# Reading a minibinder's interface with a HicB family protein

The binder covers a surface made of a strand, the loop leading into it and a neighbouring helix on its target, a HicB family protein from Bacteroidota. The strand offers backbone hydrogen bonds, while the helix presents acidic side chains alongside a cysteine and tyrosines.

Target sequence: MGHLHYKGYIGSVEYSEEDNSLYGETLGMKRNAITYEGTSISELEADFQEGVDCYLEYCETSGIEPEKAFGDSLSVVIPADIHRKVVLLAERKGVSVDVFVRESLAKRVTAEL

Starting minibinder, 65 residues: MRQMIFRASEEQIEAIRANGINVRILMPASEGELFAKVEDDEDIERARRLRRDIGFFAQFYRRDQ

Here is the predicted structure of the unmutated complex.
Amino acid sequence: MGHLHYKGYIGSVEYSEEDNSLYGETLGMKRNAITYEGTSISELEADFQEGVDCYLEYCETSGIEPEKAFGDSLSVVIPADIHRKVVLLAERKGVSVDVFVRESLAKRVTAEL
Amino acid sequence: MRQMIFRASEEQIEAIRANGINVRILMPASEGELFAKVEDDEDIERARRLRRDIGFFAQFYRRDQ
């Protein structure tokens, strides 16, 4: 099964044998989650879209900036020896650590997806 | 602690409350509906299951404060 897309949000599609139904949740959101369910793909998609619209209306009415799916930052913990090597490699290449990491991740993601 | 925020009619909110779920009304929404919330994890799951029984209402979750 693929993913649902609506207004910049991406949602999973899962099947529950127990309930004989479909369900899912938005991906890449940290502070919020939009969930949805249905007994058909059409019902599921409608519930997803209504959930996104509900979230956006709530944000507008409350004066809150909507959380975007997959923000621009990622926080990770890495071993100290790897951290040191990243710093040294960035210096050798003449770029900041941020640039080195961004380029390295982009390269790996492109190679694998 | 998470909270479920949803948009529903007064009839749907009363149906949820009739099932013993604590619902707090937050503010008016469009089309004569209301924004409301449920905070307890057990109540959230019960309300989620009720969606099929009382008609689907739009909802989302807020995590961590």

At the start, the binder's fourth strand runs along target R31 to T35, and side chains from its sheet face target C54, E57 and Y58. Every structure and outcome here comes from prediction, and none has been measured. Each step mutates the current lead, the best design so far, and is judged against it.

## Step 1: F35V

If we introduce F35V in the binder's third strand, should we expect an improvement?

Result: No, expect a large decline. Binder F35 rests against target E57 and Y58, whereas the valine variant cannot be placed on the target with confidence. A short, branched side chain probably cannot cover the helix as the ring does. F35 stays.

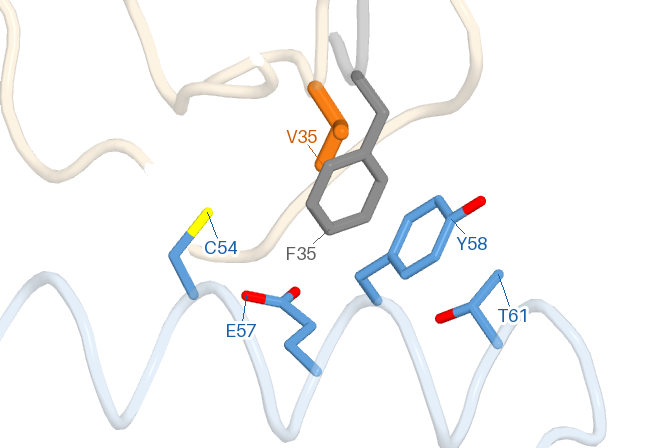
F35V near target C54, E57, Y58 and T61, with the old side chain gray, the new one orange and target residues blue. The close-ups each come from a single predicted structure, whose polar contacts are dashed; some don't hold up in repeat predictions, and the text doesn't count them.

## Step 2: Q59I

Would a variant with Q59I, in the fourth strand, beat the current lead?

Result: Probably not; they are predicted to be even. Glutamine hydrogen-bonds to target T35, while isoleucine only grazes I34, T35 and G51. That hydrogen bond appears dispensable, but the mutation is not kept.

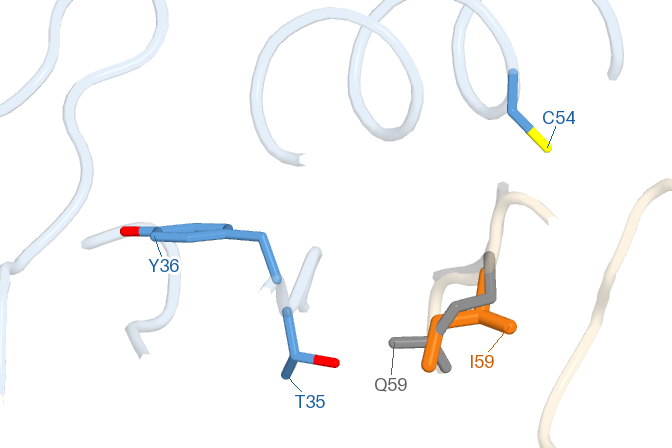
Q59I beside target T35, Y36 and C54.

## Step 3: F56R and Y61F

What happens to binding if we combine F56R, in a loop, with Y61F, in the fourth strand?

Result: Predicted binding gets much weaker. The binder adopts a different pose, in which position 56 leaves target E37 for a salt bridge with D19. Binder Y61 pairs its backbone with target A33 and touches T35, but F61 makes no lasting contact. Losing a hydroxyl does not obviously explain losing a backbone bond, and neither mutation can be blamed alone. The pair is dropped.

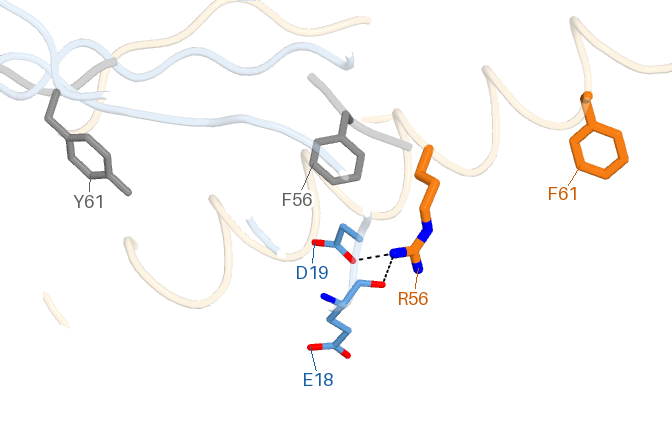
F56R and Y61F with target E18 and D19, the old binder overlaid on the new pose.

## Step 4: R63Q

What does R63Q, in the fourth strand, do to the interaction?

Result: Nothing notable; the modelled interaction holds. Glutamine gives up arginine's salt bridge with target E25 and its packing against R31, yet keeps the backbone hydrogen bond to R31. The positive charge seems unnecessary here. The current lead is unchanged.

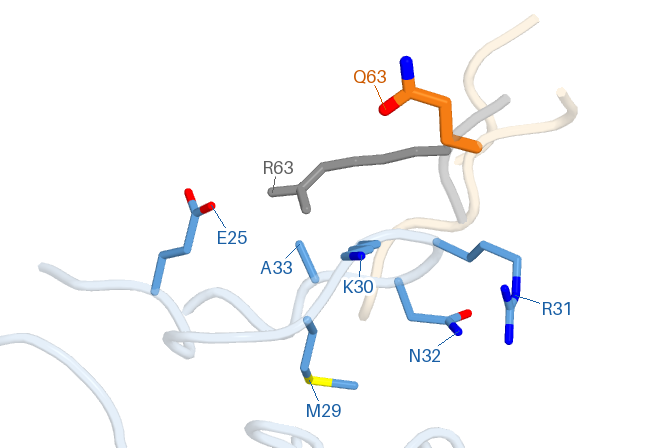
R63Q among target E25, R31 and N32.

## Step 5: F60W and Y61V

Are F60W and Y61V, neighbours in the fourth strand, likely to reinforce the interaction?

Result: No, the prediction leaves it as is. Tryptophan keeps phenylalanine's contacts with target I34, C54, Y55 and Y58, and also touches and hydrogen-bonds to N32. Binder V61 retains the backbone bond to target A33 but loses the contact with T35. The mutations may each be neutral, or they may cancel. Neither is kept.

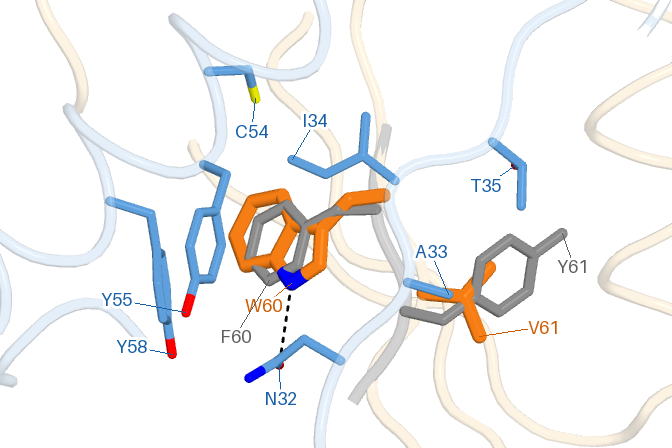
F60W and Y61V with target N32 to T35, C54, Y55 and Y58.

## Step 6: F35M

Does F35M reduce the binder's affinity for the target?

Result: Yes, predicted affinity decreases. Methionine still reaches target E57 and Y58 and adds C54, so the contacts alone do not explain the decline. Taken with the valine result, it suggests that a flat, rigid ring suits this surface. F35 remains.

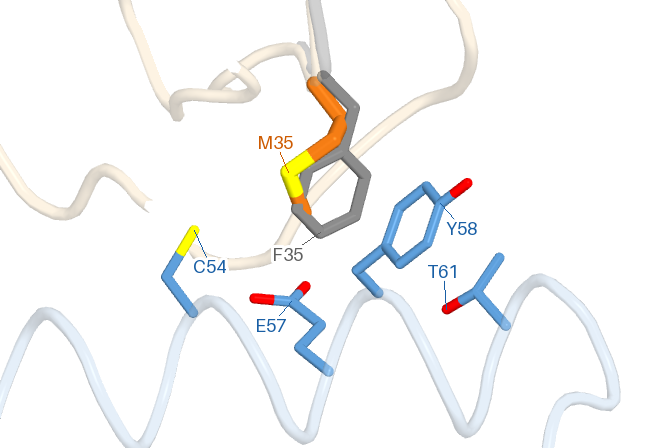
F35M facing target C54, E57, Y58 and T61.

## Step 7: A58V

Should we expect the binder to improve with A58V in its fourth strand?

Result: No, expect a decline. Alanine sits against target E50 and C54, while valine finds no consistent partner, and binder R63 loses its salt bridge with target E25. Valine's branches may fit poorly this close to the helix and shift the strand. A58 stays.

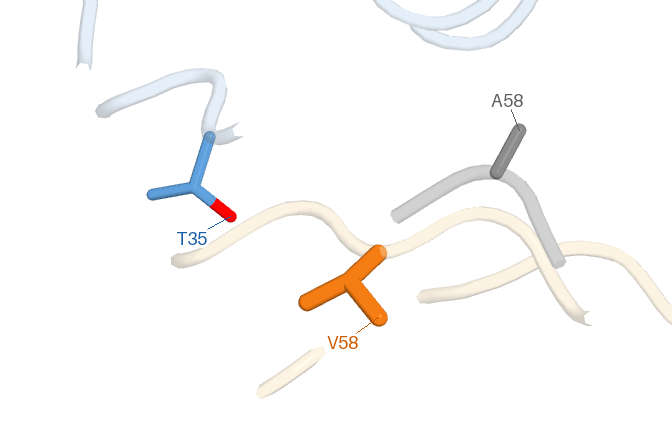
A58V with target T35, the old binder overlaid on the new pose.

## Step 8: F60M

If the F60M variant were built, would it bind better than the current lead?

Result: Probably not; it is predicted to fall far short. Binder F60 nestles among target I34, C54, Y55 and Y58. Methionine holds none of these contacts, and the binder changes pose. A broad aromatic side chain probably anchors the binder between the target's strand and helix. F60 is retained.

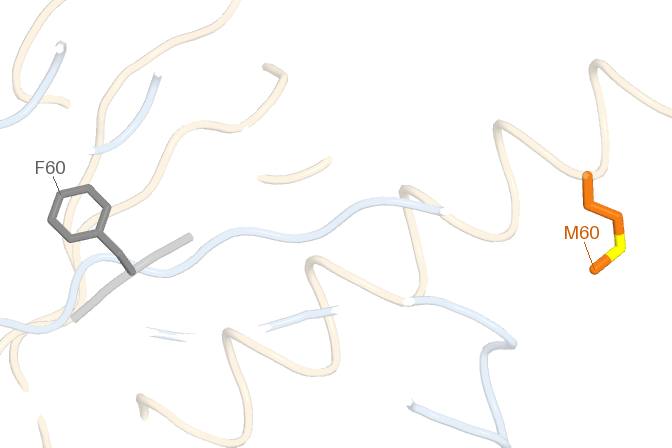
F60M, with the old binder overlaid on the new pose.

## Step 9: F56R and R63L

What happens to binding if we go with F56R and R63L?

Result: It is predicted to improve. Binder R56 trades phenylalanine's contact with target E37 for salt bridges to E43 and D47, a plausible match for this acidic helix. Binder L63 loses the salt bridge to target E25, keeps the backbone bond to R31, and lies against R31 and N32.

Neither mutation is tested alone, so the credit belongs to the pair. F56R also appears in step 3, which suggests that its effect depends on what accompanies it. This double mutant becomes the current lead.

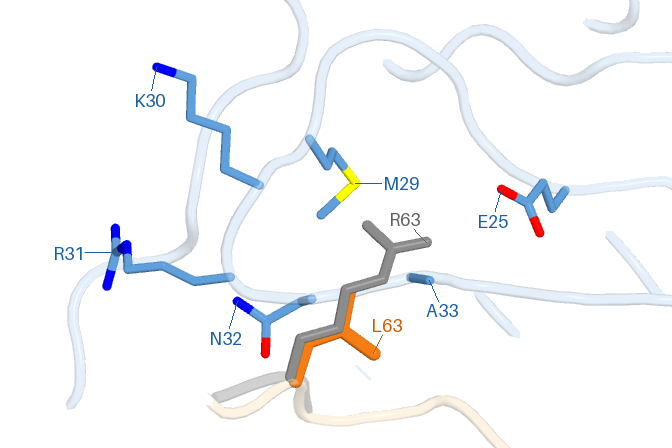
R63L among target E25, R31 and N32.

## Step 10: F35Y and Q59A

What do F35Y and Q59A do to the interaction?

Result: They are predicted to loosen it. Tyrosine stays against target E57 and Y58, adding hydrogen bonds to E57 and to the backbone of C54 and Y58. Alanine loses the hydrogen bond to target T35 and merely skims the surface, while binder Y61 gains contact with target A33. Burying a hydroxyl or shrinking position 59 could be costly, but this step cannot separate them. Both are dropped.

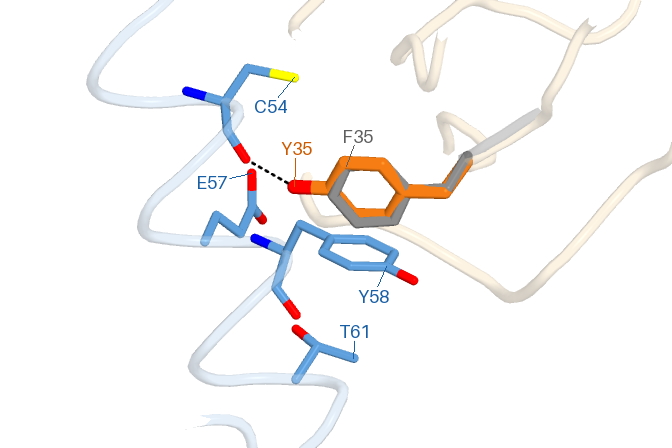
F35Y facing target C54, E57, Y58 and T61.

## Step 11: Q59Y

Is the interaction likely to be reinforced by Q59Y?

Result: Yes, reinforcement is predicted. Like glutamine, tyrosine hydrogen-bonds to target T35, and it adds a bond to that residue's backbone. Either the added bond or the larger, stiffer side chain could account for the gain. Q59Y joins F56R and R63L in the current lead.

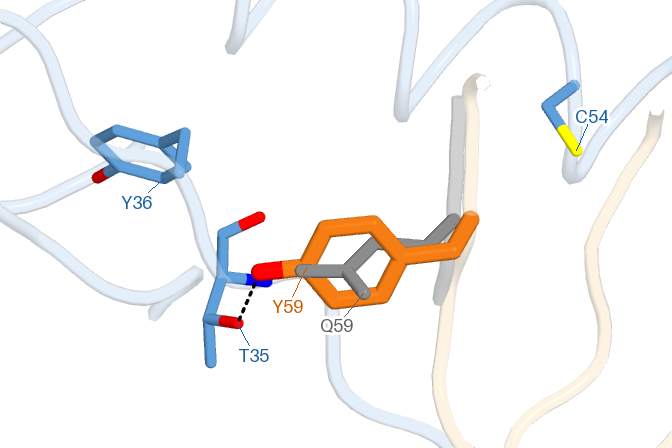
Q59Y beside target T35, Y36 and C54.

## Step 12: R62H

Does R62H, in the fourth strand, reduce affinity?

Result: No, computed affinity seems steady. In the current lead, binder R62 only brushes target R31, N32 and Y58. Histidine forms a hydrogen bond with N32, which may do little more than replace one with water. The mutation is not kept.

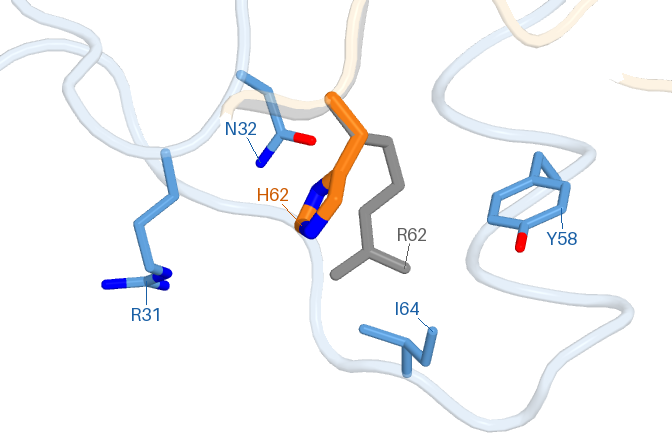
R62H near target R31, N32, Y58 and I64.

## Step 13: A58P

If we introduce A58P, should we expect the binder to improve?

Result: No, expect no meaningful change. Proline meets target E50 and C54 just as alanine does. It often disrupts strands, but here its compact ring appears to fit where valine's branches do not. The current lead keeps A58.

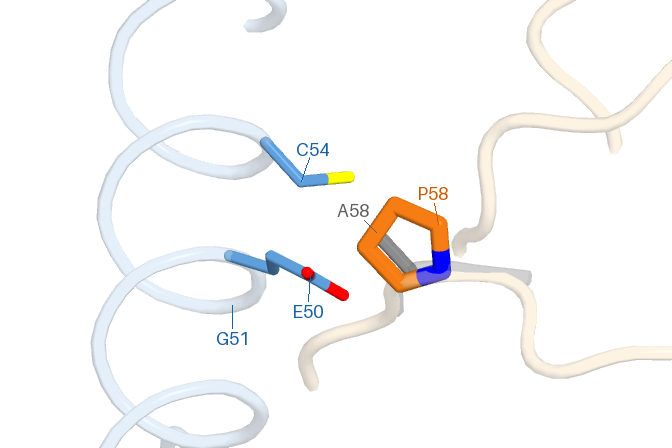
A58P beside target E50, G51 and C54.

## Step 14: Q65R

Would a variant with Q65R, at the binder's C-terminus, beat the current lead?

Result: Probably not; they come out even in the prediction. Neither side chain settles against the target, so the added charge presumably has no partner. Q65 stays.

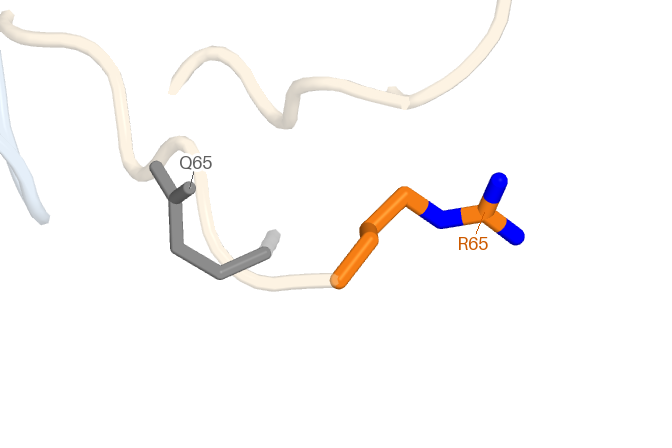
Q65R, with the old binder overlaid on the new pose.

## Step 15: Y59F

What happens to binding with Y59F?

Result: Predicted binding is roughly unchanged. Without the hydroxyl, the hydrogen bonds to target T35 disappear, leaving light contact with T35, G51 and C54. This points to the ring as the source of the gain in step 11, especially as isoleucine brings no such benefit in step 2, although the contacts do not show why. Y59 remains.

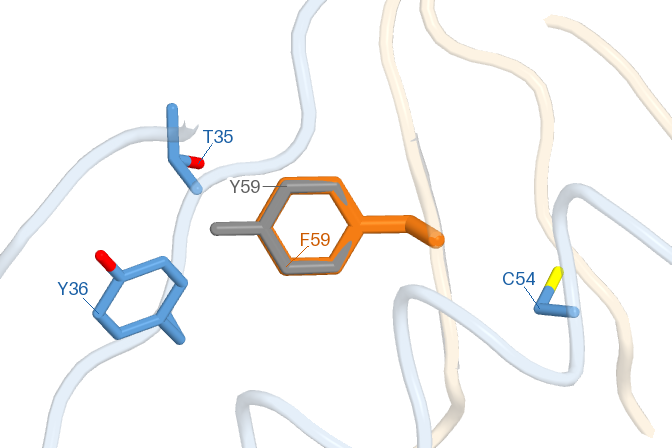
Y59F beside target T35, Y36 and C54.

## Step 16: Y61Q and L63F

What do Y61Q and L63F do to the interaction?

Result: Nothing notable; it is expected to hold. Binder Q61 replaces packing against target A33 and T35 with a hydrogen bond to T35. Binder F63 extends leucine's contacts to target A33, and binder Y59 now leans on target T35. The backbone bonds to target A33 and R31 persist, which may explain the tolerance. Neither mutation is adopted.

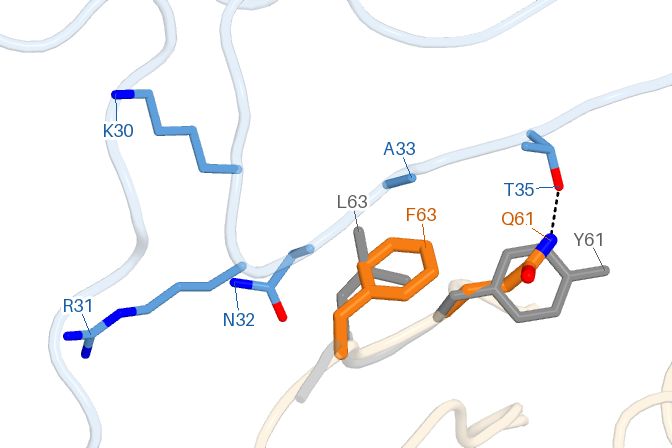
Y61Q and L63F along target K30 to A33 and T35.

## Step 17: F35H and Y61H

Are F35H and Y61H likely to reinforce the interaction?

Result: No, it is predicted to stay much as it is. Binder H35 covers target E57 and Y58 as phenylalanine does, consistent with a preference for a flat ring. Binder H61 preserves tyrosine's backbone bond and packing, and adds a hydrogen bond to target T35. The current lead stands.

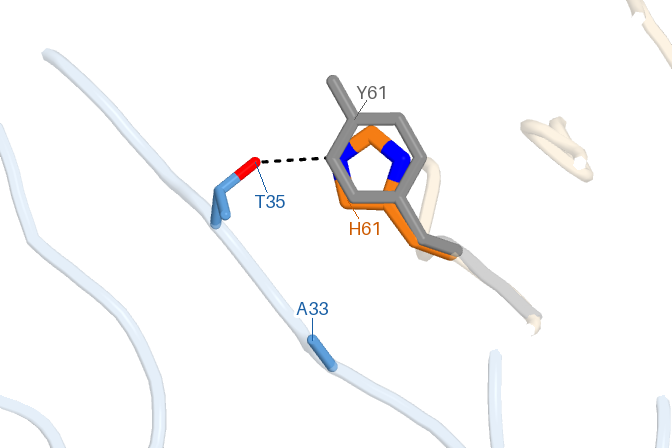
Y61H next to target A33 and T35.

## What this target wants from a binder

The best design overall is the one from step 11, carrying F56R, Q59Y and R63L. It is predicted to bind better than the starting design, and its interface is modelled with confidence.

Final sequence: MRQMIFRASEEQIEAIRANGINVRILMPASEGELFAKVEDDEDIERARRLRRDIGRFAYFYRLDQ

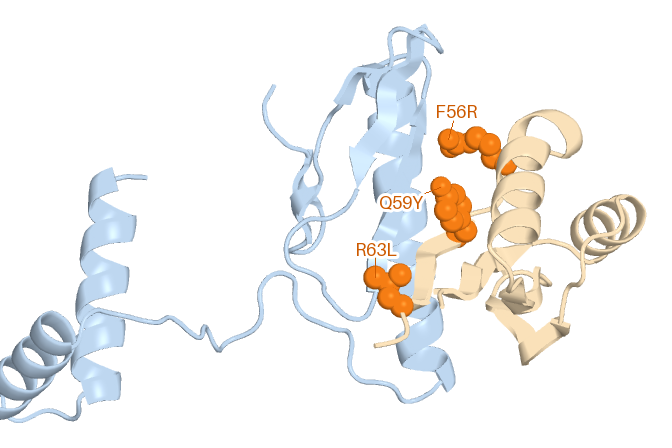
The whole final complex, with the target pale blue, the binder pale orange and side chains that differ from the start as orange spheres.

The predictions favor aromatic rings at binder positions 35 and 60, facing the target helix around Y58. Phenylalanine serves at both, while histidine at 35 and tryptophan at 60 are tolerated in paired mutations. Binder position 58 suits compact alanine or proline, and position 59 does best with tyrosine or phenylalanine.

Along the target strand, the favored designs keep backbone bonds from binder positions 61 and 63 to target A33 and R31, and several side chains are accepted there. Arginine at 56 together with leucine at 63 is favored. In the final model, binder R56 forms salt bridges with target D47 and E50, while binder R48 and R51 engage the same acidic region, both reaching target E37.

The predictions argue against valine or methionine at binder position 35, methionine at 60 and valine at 58, as well as the pairings of F56R with Y61F and F35Y with Q59A. They do not reliably reward extra hydrogen bonds, and appear to favor well-fitted rings and intact backbone pairing.